Client: The site I'm interested in includes a tryptophan, on a strand beside a helix. The target is a heavy-metal-associated domain-containing protein from Nafulsella turpanensis, possibly just one domain of it, and the binder is an antibody Fv.

Target sequence: MEQNVKTRKFKTDINCDSCVRNVMPYLNSVSSVTSWNVDTTDKGKILTVHGTFKDEEVEQAVKDAGFIIRG

Starting design: VH: QVQLQESGPGLVKPSETLSLTCAVSGYSISSFQLLGWIRQPPGKGLEWIGSIYQQRITFYNPSLKSRVTISVDTSKNQFSLKLSSVTAADTAVYYCAGQTLSGKRFDNWGQGTLVTVSS VL: QSVLTQPPSVSAAPGQKVTISCSGSSSNIGKFPASWYQQLPGTAPKLLIYDNNKRPSGIPDRFSGSKSGTSATLGITGLQTGDEADYYCGTLDDNSDYVFGGGTKLEIK

Folding the sequences together gives this model.
Amino acid sequence: MEQNVKTRKFKTDINCDSCVRNVMPYLNSVSSVTSWNVDTTDKGKILTVHGTFKDEEVEQAVKDAGFIIRG
Amino acid sequence: QVQLQESGPGLVKPSETLSLTCAVSGYSISSFQLLGWIRQPPGKGLEWIGSIYQQRITFYNPSLKSRVTISVDTSKNQFSLKLSSVTAADTAVYYCAGQTLSGKRFDNWGQGTLVTVSS
Amino acid sequence: QSVLTQPPSVSAAPGQKVTISCSGSSSNIGKFPASWYQQLPGTAPKLLIYDNNKRPSGIPDRFSGSKSGTSATLGITGLQTGDEADYYCGTLDDNSDYVFGGGTKLEIK
């Protein structure tokens, strides 16, 4: 069964370098995520995620870090 | 094939700054989720020095934090360690390392380079 | 003195099995996935286990990992003389710092 690599954009309240520092342990613990980034200068507050993840894995990691996320 | 290679002086005098560079080949340094430095004093265990995420967000071992700077030069595909005010206790093998995938820290390591701090 | 506590050494005969423990706390192993590293004599560490129990490509299935509460365990079965190495556990903590265990020397008799 071929795994589907995808890129998803999530709306979050992650909006600063301190926020990225706090979410990093949680997102970096999701082994199905290849990479992620947040542009903290962007008013849209978009978390971009690459990998073979299920959306729920990313959403749960962000929530566990104490941030709001919309699918 | 992804390769990391440390370079820098093998001998540093006390009170000076230890400065090392890690060259990355076979892979864009911008594609690493996270880059880090780890050291190992002779005959002892591994000690994490610090990491850098997306070329700017740094994480430093609290015991070293006042003396450590990690930076990235994407144009040279390299990243660096500076450790100021060194003493004999900073004598160690220094490894650069990277995490290419979330959850797989650290999945890539350099060969290591011995740095001796001696007067 | 390590935040993650490992036995200093373990030993066993070829063909047998061994476990190596890594004892942490609720702020590290209890919250974040554990990794294990193998360091053969004179070489750099190599990732052996990640995400508590997953193996990178190329790592044989006689290496296994598990986590219970605030402890992680590395299991090695079918011991071979080439397994003689130092083994380190590692994980994140609540402050986004990375921590290694003190290391365990595996001796094959």
């Amino acid at each position: 069964m071929e795994q589907n690599v995808k890129t998803r954009k999530f709306k979050t309240d992650i909006n600063c370098d301190s926020c990225v520092r706090n979410v990093m342990p949680y997102l970096n613990s999701v082994s199905s995520v290849t990479s992620w980034n947040v542009d903290t200068t962007d008013k849209g507050k978009i978390l971009t995620v690459h990998g073979t993840f299920k959306d729920e894995e990313v959403e749960q990691a962000v929530k566990d870090a104490g941030f709001i996320i919309r699918g | 094939q992804v390769q990391l290679q440390e370079s820098g002086p093998g001998l540093v005098k006390p009170s000076e700054t230890l400065s090392l560079t890690c060259a990355v080949s076979g892979y864009s340094i911008s594609s690493f989720q996270l880059l880090g430095w780890i050291r190992q004093p002779p005959g002892k265990g591994l000690e994490w020095i610090g990491s850098i995420y997306q070329q700017r967000i740094t994480f430093y071992n609290p015991s070293l934090k006042s003396r450590v700077t990690i930076s990235v030069d994407t144009s040279k595909n390299q990243f660096s360690l500076k450790l100021s005010s060194v003493t004999a206790a900073d004598t160690a093998v220094y490894y650069c390392a990277g995490q290419t995938l979330s959850g797989k820290r650290f999945d890539n390591w350099g060969q290591g380079t011995l740095v001796t701090v001696s007067s | 003195q390590s935040v993650l506590t490992q036995p200093p050494s373990v030993s066993a005969a070829p063909g047998q099995k061994v476990t190596i423990s890594c004892s942490g706390s609720s702020s590290n192993i209890g919250k974040f996935p554990a990794s294990w590293y193998q360091q053969l004599p004179g070489t750099a560490p190599k990732l052996l286990i990640y995400d508590n129990n997953k193996r990178p490509s190329g790592i044989p299935d006689r290496f296994s990992g598990s986590k219970s509460g605030t402890s992680a365990t590395l299991g090695i079965t079918g011991l071979q003389t080439g397994d003689e190495a130092d083994y380190y556990c590692g994980t994140l903590d609540d402050n986004s710092d990375y921590v290694f265990g003190g290391g365990t020397k595996l001796e094959i008799k």

Consultant: That tryptophan is W36. Numbering runs sequentially along each chain rather than by an antibody convention. H: marks the heavy chain, L: the light chain, and target residues have no prefix. All the structures and binding effects we discuss are computed, not measured.

In the starting model, the heavy chain meets the strand around W36 and helix residues D17, V20, R21 and M24. The light chain covers P25, Y26 and S29 and reaches S31 in the following loop.

Client: What does H:I57R do?

Consultant: It is predicted to be strongly deleterious. H:I57, in CDR-H2, rests against D17, V20 and R21, whereas the arginine variant has no reliable modelled pose. D17 might look like a partner for a positive charge, but it already pairs with H:R56, and R21 is close by. Arginine probably crowds like charges together while giving up a compact hydrophobic fit against V20.

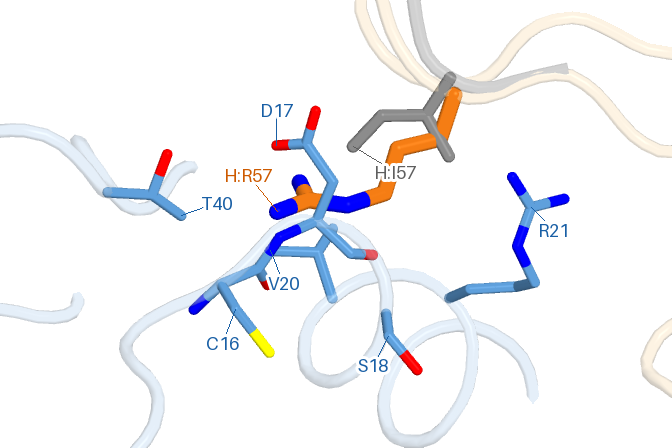
H:I57R near D17, V20 and R21, with the variant superimposed on the earlier design's pose; in the close-ups, the old side chain is gray, the new one orange and target residues blue. Each close-up shows one of several predicted models, with close polar atoms joined by dashes; the description keeps to bonds found in a majority of the models.

Client: And L:Y50V, in the framework?

Consultant: That is predicted to be neutral. The tyrosine only grazes S31, and valine makes no consistent target contact. Elsewhere, L:K31 gains packing and a hydrogen bond with Y26, while L:F32 loses its contact with Y26. The hydrogen bonds from H:G103 to N28 and from L:K54 to S31 also disappear. These shifts may offset one another, and the tyrosine stays.

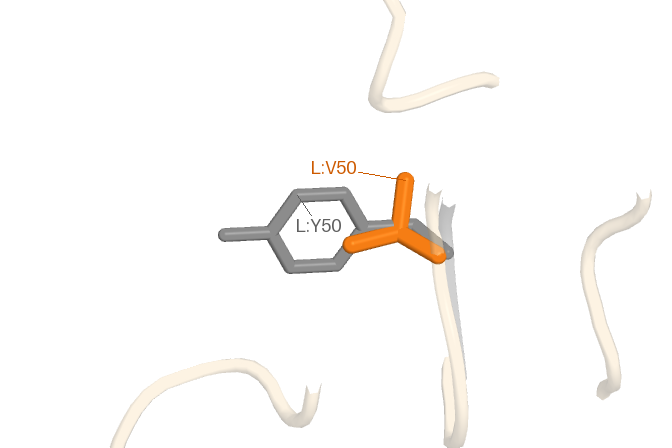
L:Y50V, with the old binder superimposed on the new pose and no target residue near enough to draw.

Client: How does H:Q54S compare?

Consultant: The prediction is essentially unchanged. This CDR-H2 glutamine hydrogen-bonds to the backbone of W36, while the shorter serine has no lasting hold on the target. The L:K54 bond to S31 goes too. Neither bond seems to contribute much, but there is no advantage to carry forward, so the starting design remains the reference.

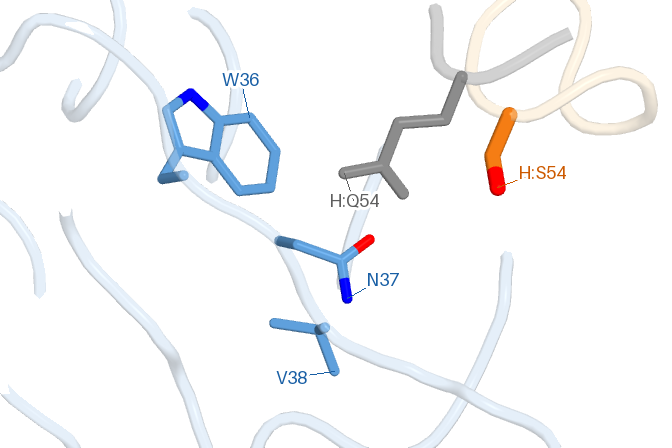
H:Q54S beside target residues W36, N37 and V38.

Client: What happens with L:D51H?

Consultant: The modelled interface improves. In CDR-L2, the aspartate touches S31 and hydrogen-bonds to it. Histidine gives up that bond but lies against both S29 and S31, where the helix runs into the loop. A largely uncharged ring may cover these small serines better than a carboxylate, which is costly to shield from water. The gain comes despite the loss of the H:G103 bond to N28 and the L:K54 bond to S31. This becomes the best design so far.

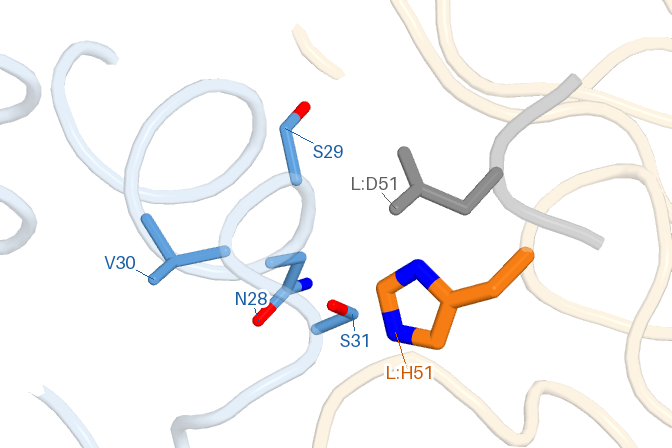
L:D51H next to the target stretch from N28 to S31.

Client: What about L:H51R at the same position?

Consultant: It comes out far behind in the prediction. Arginine still touches S31 and hydrogen-bonds to the backbone of N28, V30, S31 and V33. However, the packing on S29 is gone, and across the interface H:Y53 loses its bond to the W36 backbone. Accommodating the long, charged side chain may shift the binder and cost more than the new bonds repay. Histidine is retained.

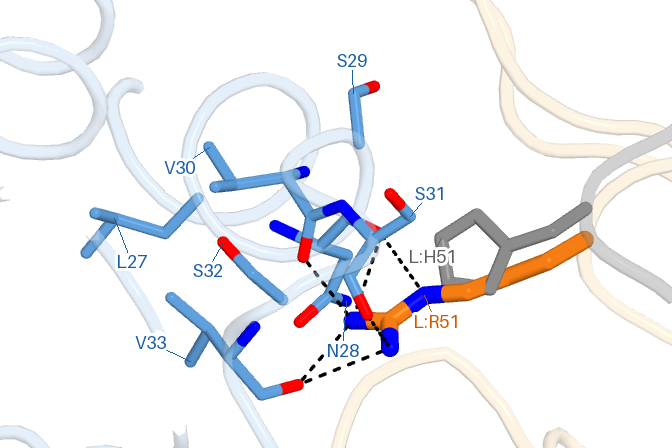
L:H51R alongside target residues N28, V30, S31 and V33.

Client: How does L:L92R fare?

Consultant: There is a large predicted loss. The CDR-L3 leucine sits against P25, and with arginine the complex cannot be placed with confidence. A proline ring offers a nonpolar surface and nothing to compensate a charge, which plausibly explains why leucine suits it better.

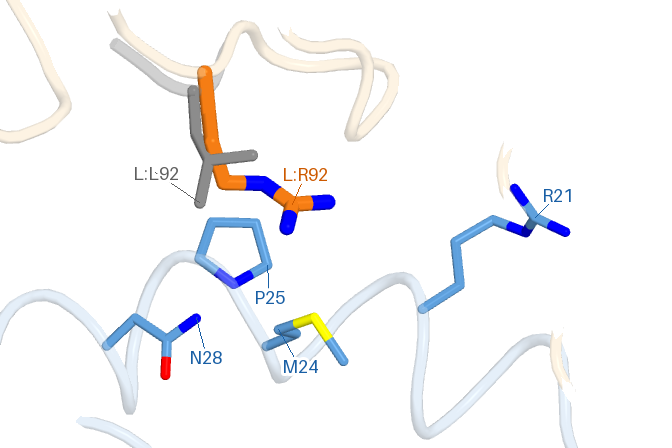
L:L92R near target residues R21, M24, P25 and N28.

Client: And L:F32Y?

Consultant: That variant is predicted to bind much more weakly. L:F32, in CDR-L1, lies across P25 and Y26, and the tyrosine version yields no dependable pose. The added hydroxyl might lack room or a hydrogen-bonding partner, but without a trustworthy structure the cause stays uncertain.

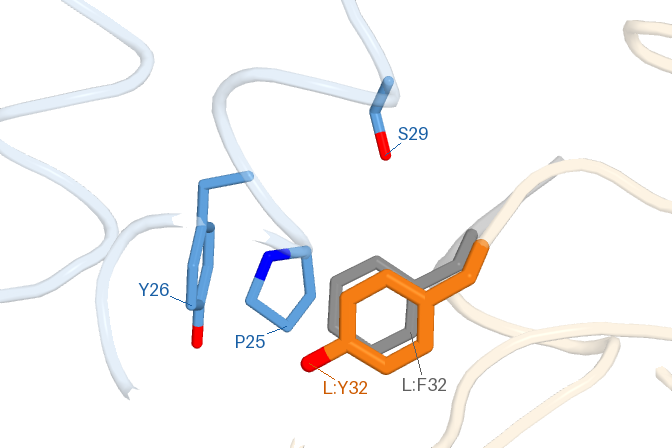
L:F32Y beside target residues P25, Y26 and S29.

Client: What is the effect of H:S102V?

Consultant: It comes out about level in the prediction. In the best design so far, this CDR-H3 serine hydrogen-bonds to N28, touches V33 and forms a backbone-to-backbone bond with T34. Valine keeps the backbone bond and trades the N28 bond for packing against N28, V33, T34 and S35. The backbone pairing may matter more than which small side chain is present. Serine stays.

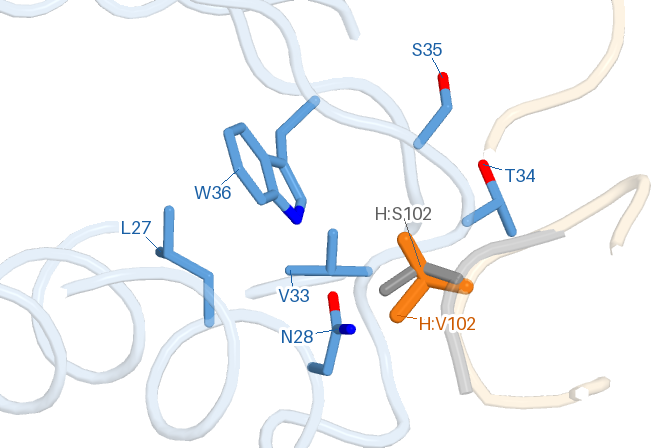
H:S102V among target residues N28, V33, T34 and S35.

Client: What does L:P33F give?

Consultant: The modelled interface deteriorates sharply. The CDR-L1 proline nestles against S29, whereas phenylalanine leaves the binding pose unresolved. A large ring may not fit so close to the helix, and removing proline could also loosen the loop that presents L:F32. The prediction doesn't separate those possibilities.

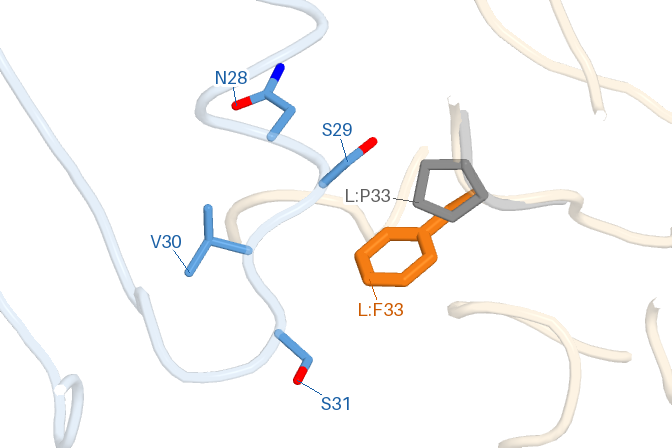
L:P33F next to target residues N28, S29, V30 and S31.

Client: How about H:Q33R?

Consultant: It is predicted to be markedly deleterious. The CDR-H1 glutamine touches S35 and hydrogen-bonds to the W36 backbone, while arginine makes only a hydrogen bond to S35. Its neighbours rearrange as well: H:Y53 loses its W36 bond, and H:S102 gives up contacts with N28 and V33 while gaining them with S35 and W36. I infer that a long, charged side chain disturbs how the heavy-chain loops settle on this strand. It is not kept.

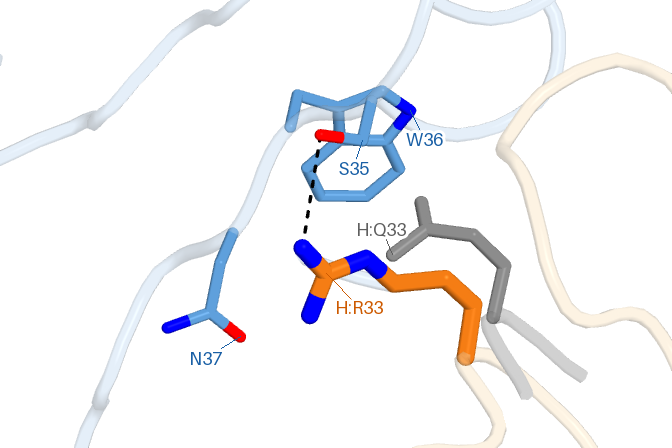
H:Q33R beside target residues S35, W36 and N37.

Client: And H:R56Y?

Consultant: That brings a predicted loss. H:R56, in CDR-H2, forms a salt bridge with D17 and a hydrogen bond to T40. Tyrosine merely leans on D17, and a new bond from H:Y53 to the V38 backbone evidently doesn't make up the difference. Here a positive charge has an acidic partner, which is probably why arginine is preferred.

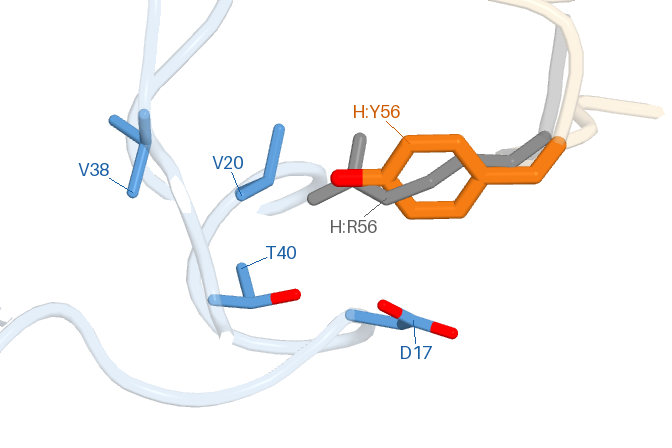
H:R56Y near target residues D17, V20, V38 and T40.

Client: What does L:F32L do?

Consultant: It comes out behind in the prediction, though less severely than tyrosine does. Leucine keeps the contact with P25 but no longer reaches Y26. Together, the replacements here suggest a preference for a side chain that is both broad and nonpolar, so phenylalanine stays.

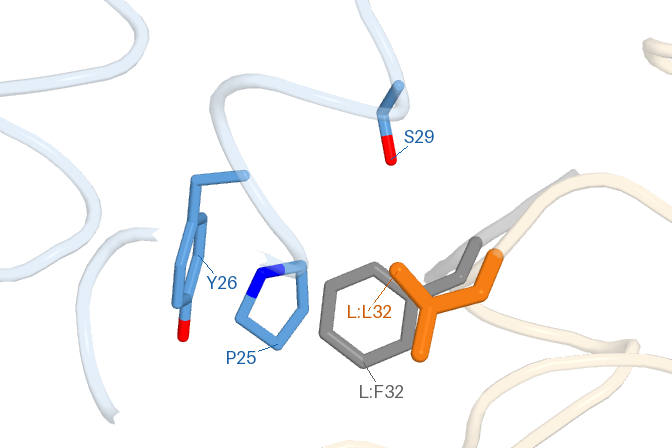
L:F32L beside target residues P25, Y26 and S29.

Client: How does L:D93L turn out?

Consultant: It is predicted to be beneficial and joins L:D51H in the best design so far. Direct contacts don't explain this, because both aspartate and leucine at this CDR-L3 position only brush P25. The differences lie elsewhere. L:D94 gains a hydrogen bond to Y26, H:Y53 exchanges its W36 backbone bond for bonds to N37 and the V38 backbone, and L:S96 stops touching P25. Removing a charge may let the loop settle differently, but that is conjecture.

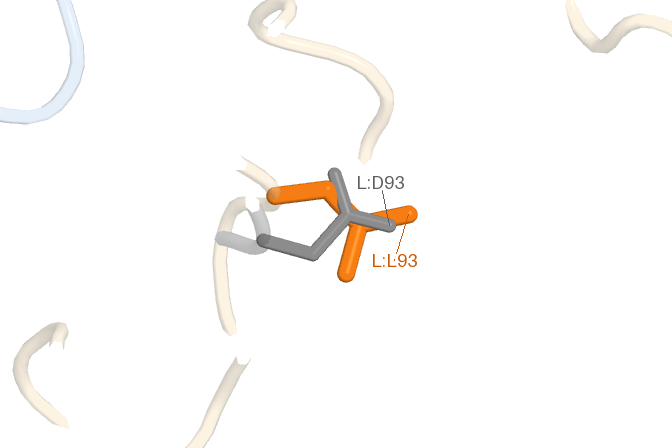
L:D93L, with no target residue lying close enough to be shown.

Client: What about H:F59Y?

Consultant: This variant is predicted to bind more weakly. Either ring at this CDR-H2 position lies against R21 and M24, and the only contact lost is the packing of L:S96 on R21. That says little about the cause. The hydroxyl gains no bond to the target, so it may be an uncompensated polar group. Phenylalanine remains.

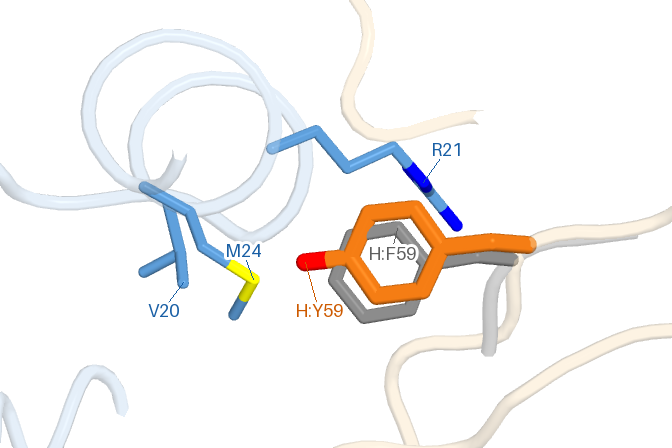
H:F59Y against target residues V20, R21 and M24.

Client: And L:S96M?

Consultant: The predicted loss is large. The CDR-L3 serine touches R21 and hydrogen-bonds to its backbone. Methionine spreads over R21, M24 and P25 but loses that bond. H:S102 picks up packing on T34, while H:Y53 loses its bond to V38. Despite the wider contact, the position seems to favor a small hydrogen-bond donor that can sit close to the helix, so serine is kept.

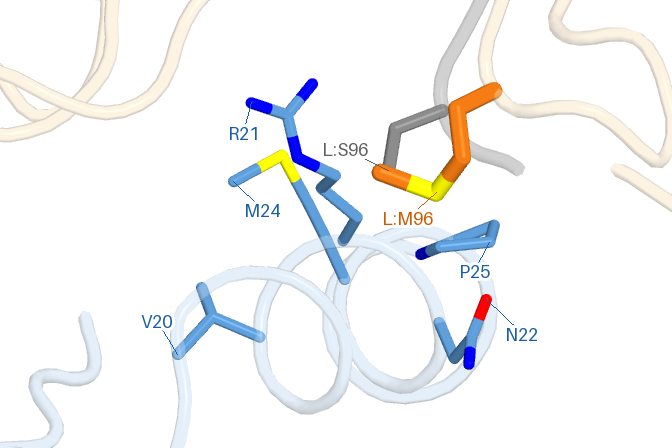
L:S96M near target residues R21, M24 and P25.

Client: What happens with H:Q33F?

Consultant: It comes out ahead in the prediction and is carried forward. Where glutamine touches S35 and bonds to the W36 backbone, phenylalanine packs against M24, N28 and W36, bridging helix and strand. H:S102 now bonds to N28 through its backbone instead of its side chain and adds bonds to the V33 and T34 backbone, while H:Y53 and H:Q54 lose their bonds to N37. Given the arginine result, this spot seems to reward a nonpolar ring that complements methionine and tryptophan, rather than size alone.

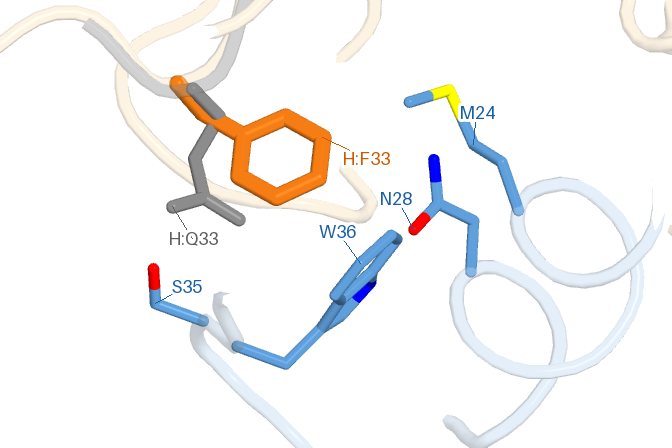
H:Q33F among target residues M24, N28, S35 and W36.

Client: Which design is best overall?

Consultant: The one carrying H:Q33F/L:D51H/L:D93L. It is predicted to bind much more tightly than the starting design, and its interface is modelled with confidence.

Final design: VH: QVQLQESGPGLVKPSETLSLTCAVSGYSISSFFLLGWIRQPPGKGLEWIGSIYQQRITFYNPSLKSRVTISVDTSKNQFSLKLSSVTAADTAVYYCAGQTLSGKRFDNWGQGTLVTVSS VL: QSVLTQPPSVSAAPGQKVTISCSGSSSNIGKFPASWYQQLPGTAPKLLIYHNNKRPSGIPDRFSGSKSGTSATLGITGLQTGDEADYYCGTLLDNSDYVFGGGTKLEIK

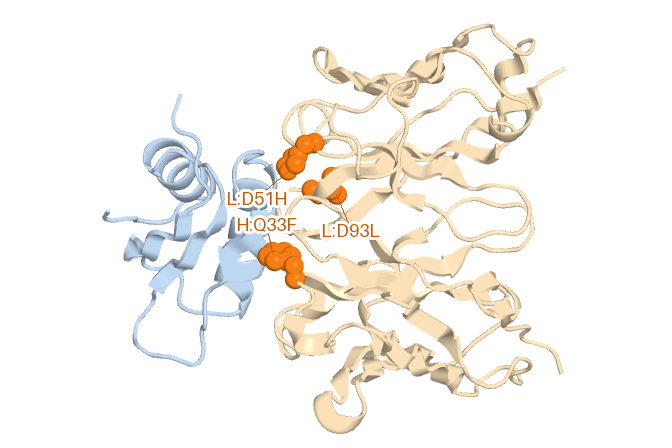
The whole final complex, with the target pale blue, the binder pale orange and the side chains that differ from the start shown as orange spheres.

Client: So what does this target want from a binder?

Consultant: The predictions favor nonpolar cover for V20, M24 and W36, supplied by the rings of H:F33, H:Y53 and H:F59 together with H:L34 and H:I57. They also favor L:F32 across P25 and Y26, L:L92 on P25, compact L:P33 at S29, and L:H51 over S29 and S31. At position L:93, leucine is preferred to aspartate, apparently indirectly.

The favored polar contacts are specific: H:R56 pairing with D17, and small L:S96 bonding to the R21 backbone. H:S102 pairs with the T34 backbone, although valine serves about equally well, and the side chains of H:Q54 and L:Y50 appear dispensable.

The predictions argue against arginine at H:33, H:57, L:51 and L:92, added hydroxyls on L:F32 and H:F59, a smaller side chain at L:32, extra bulk at L:33 or L:96, and loss of the charge at H:56. Additional contacts seem to help only when the side chain suits the local surface and leaves its neighbours well seated.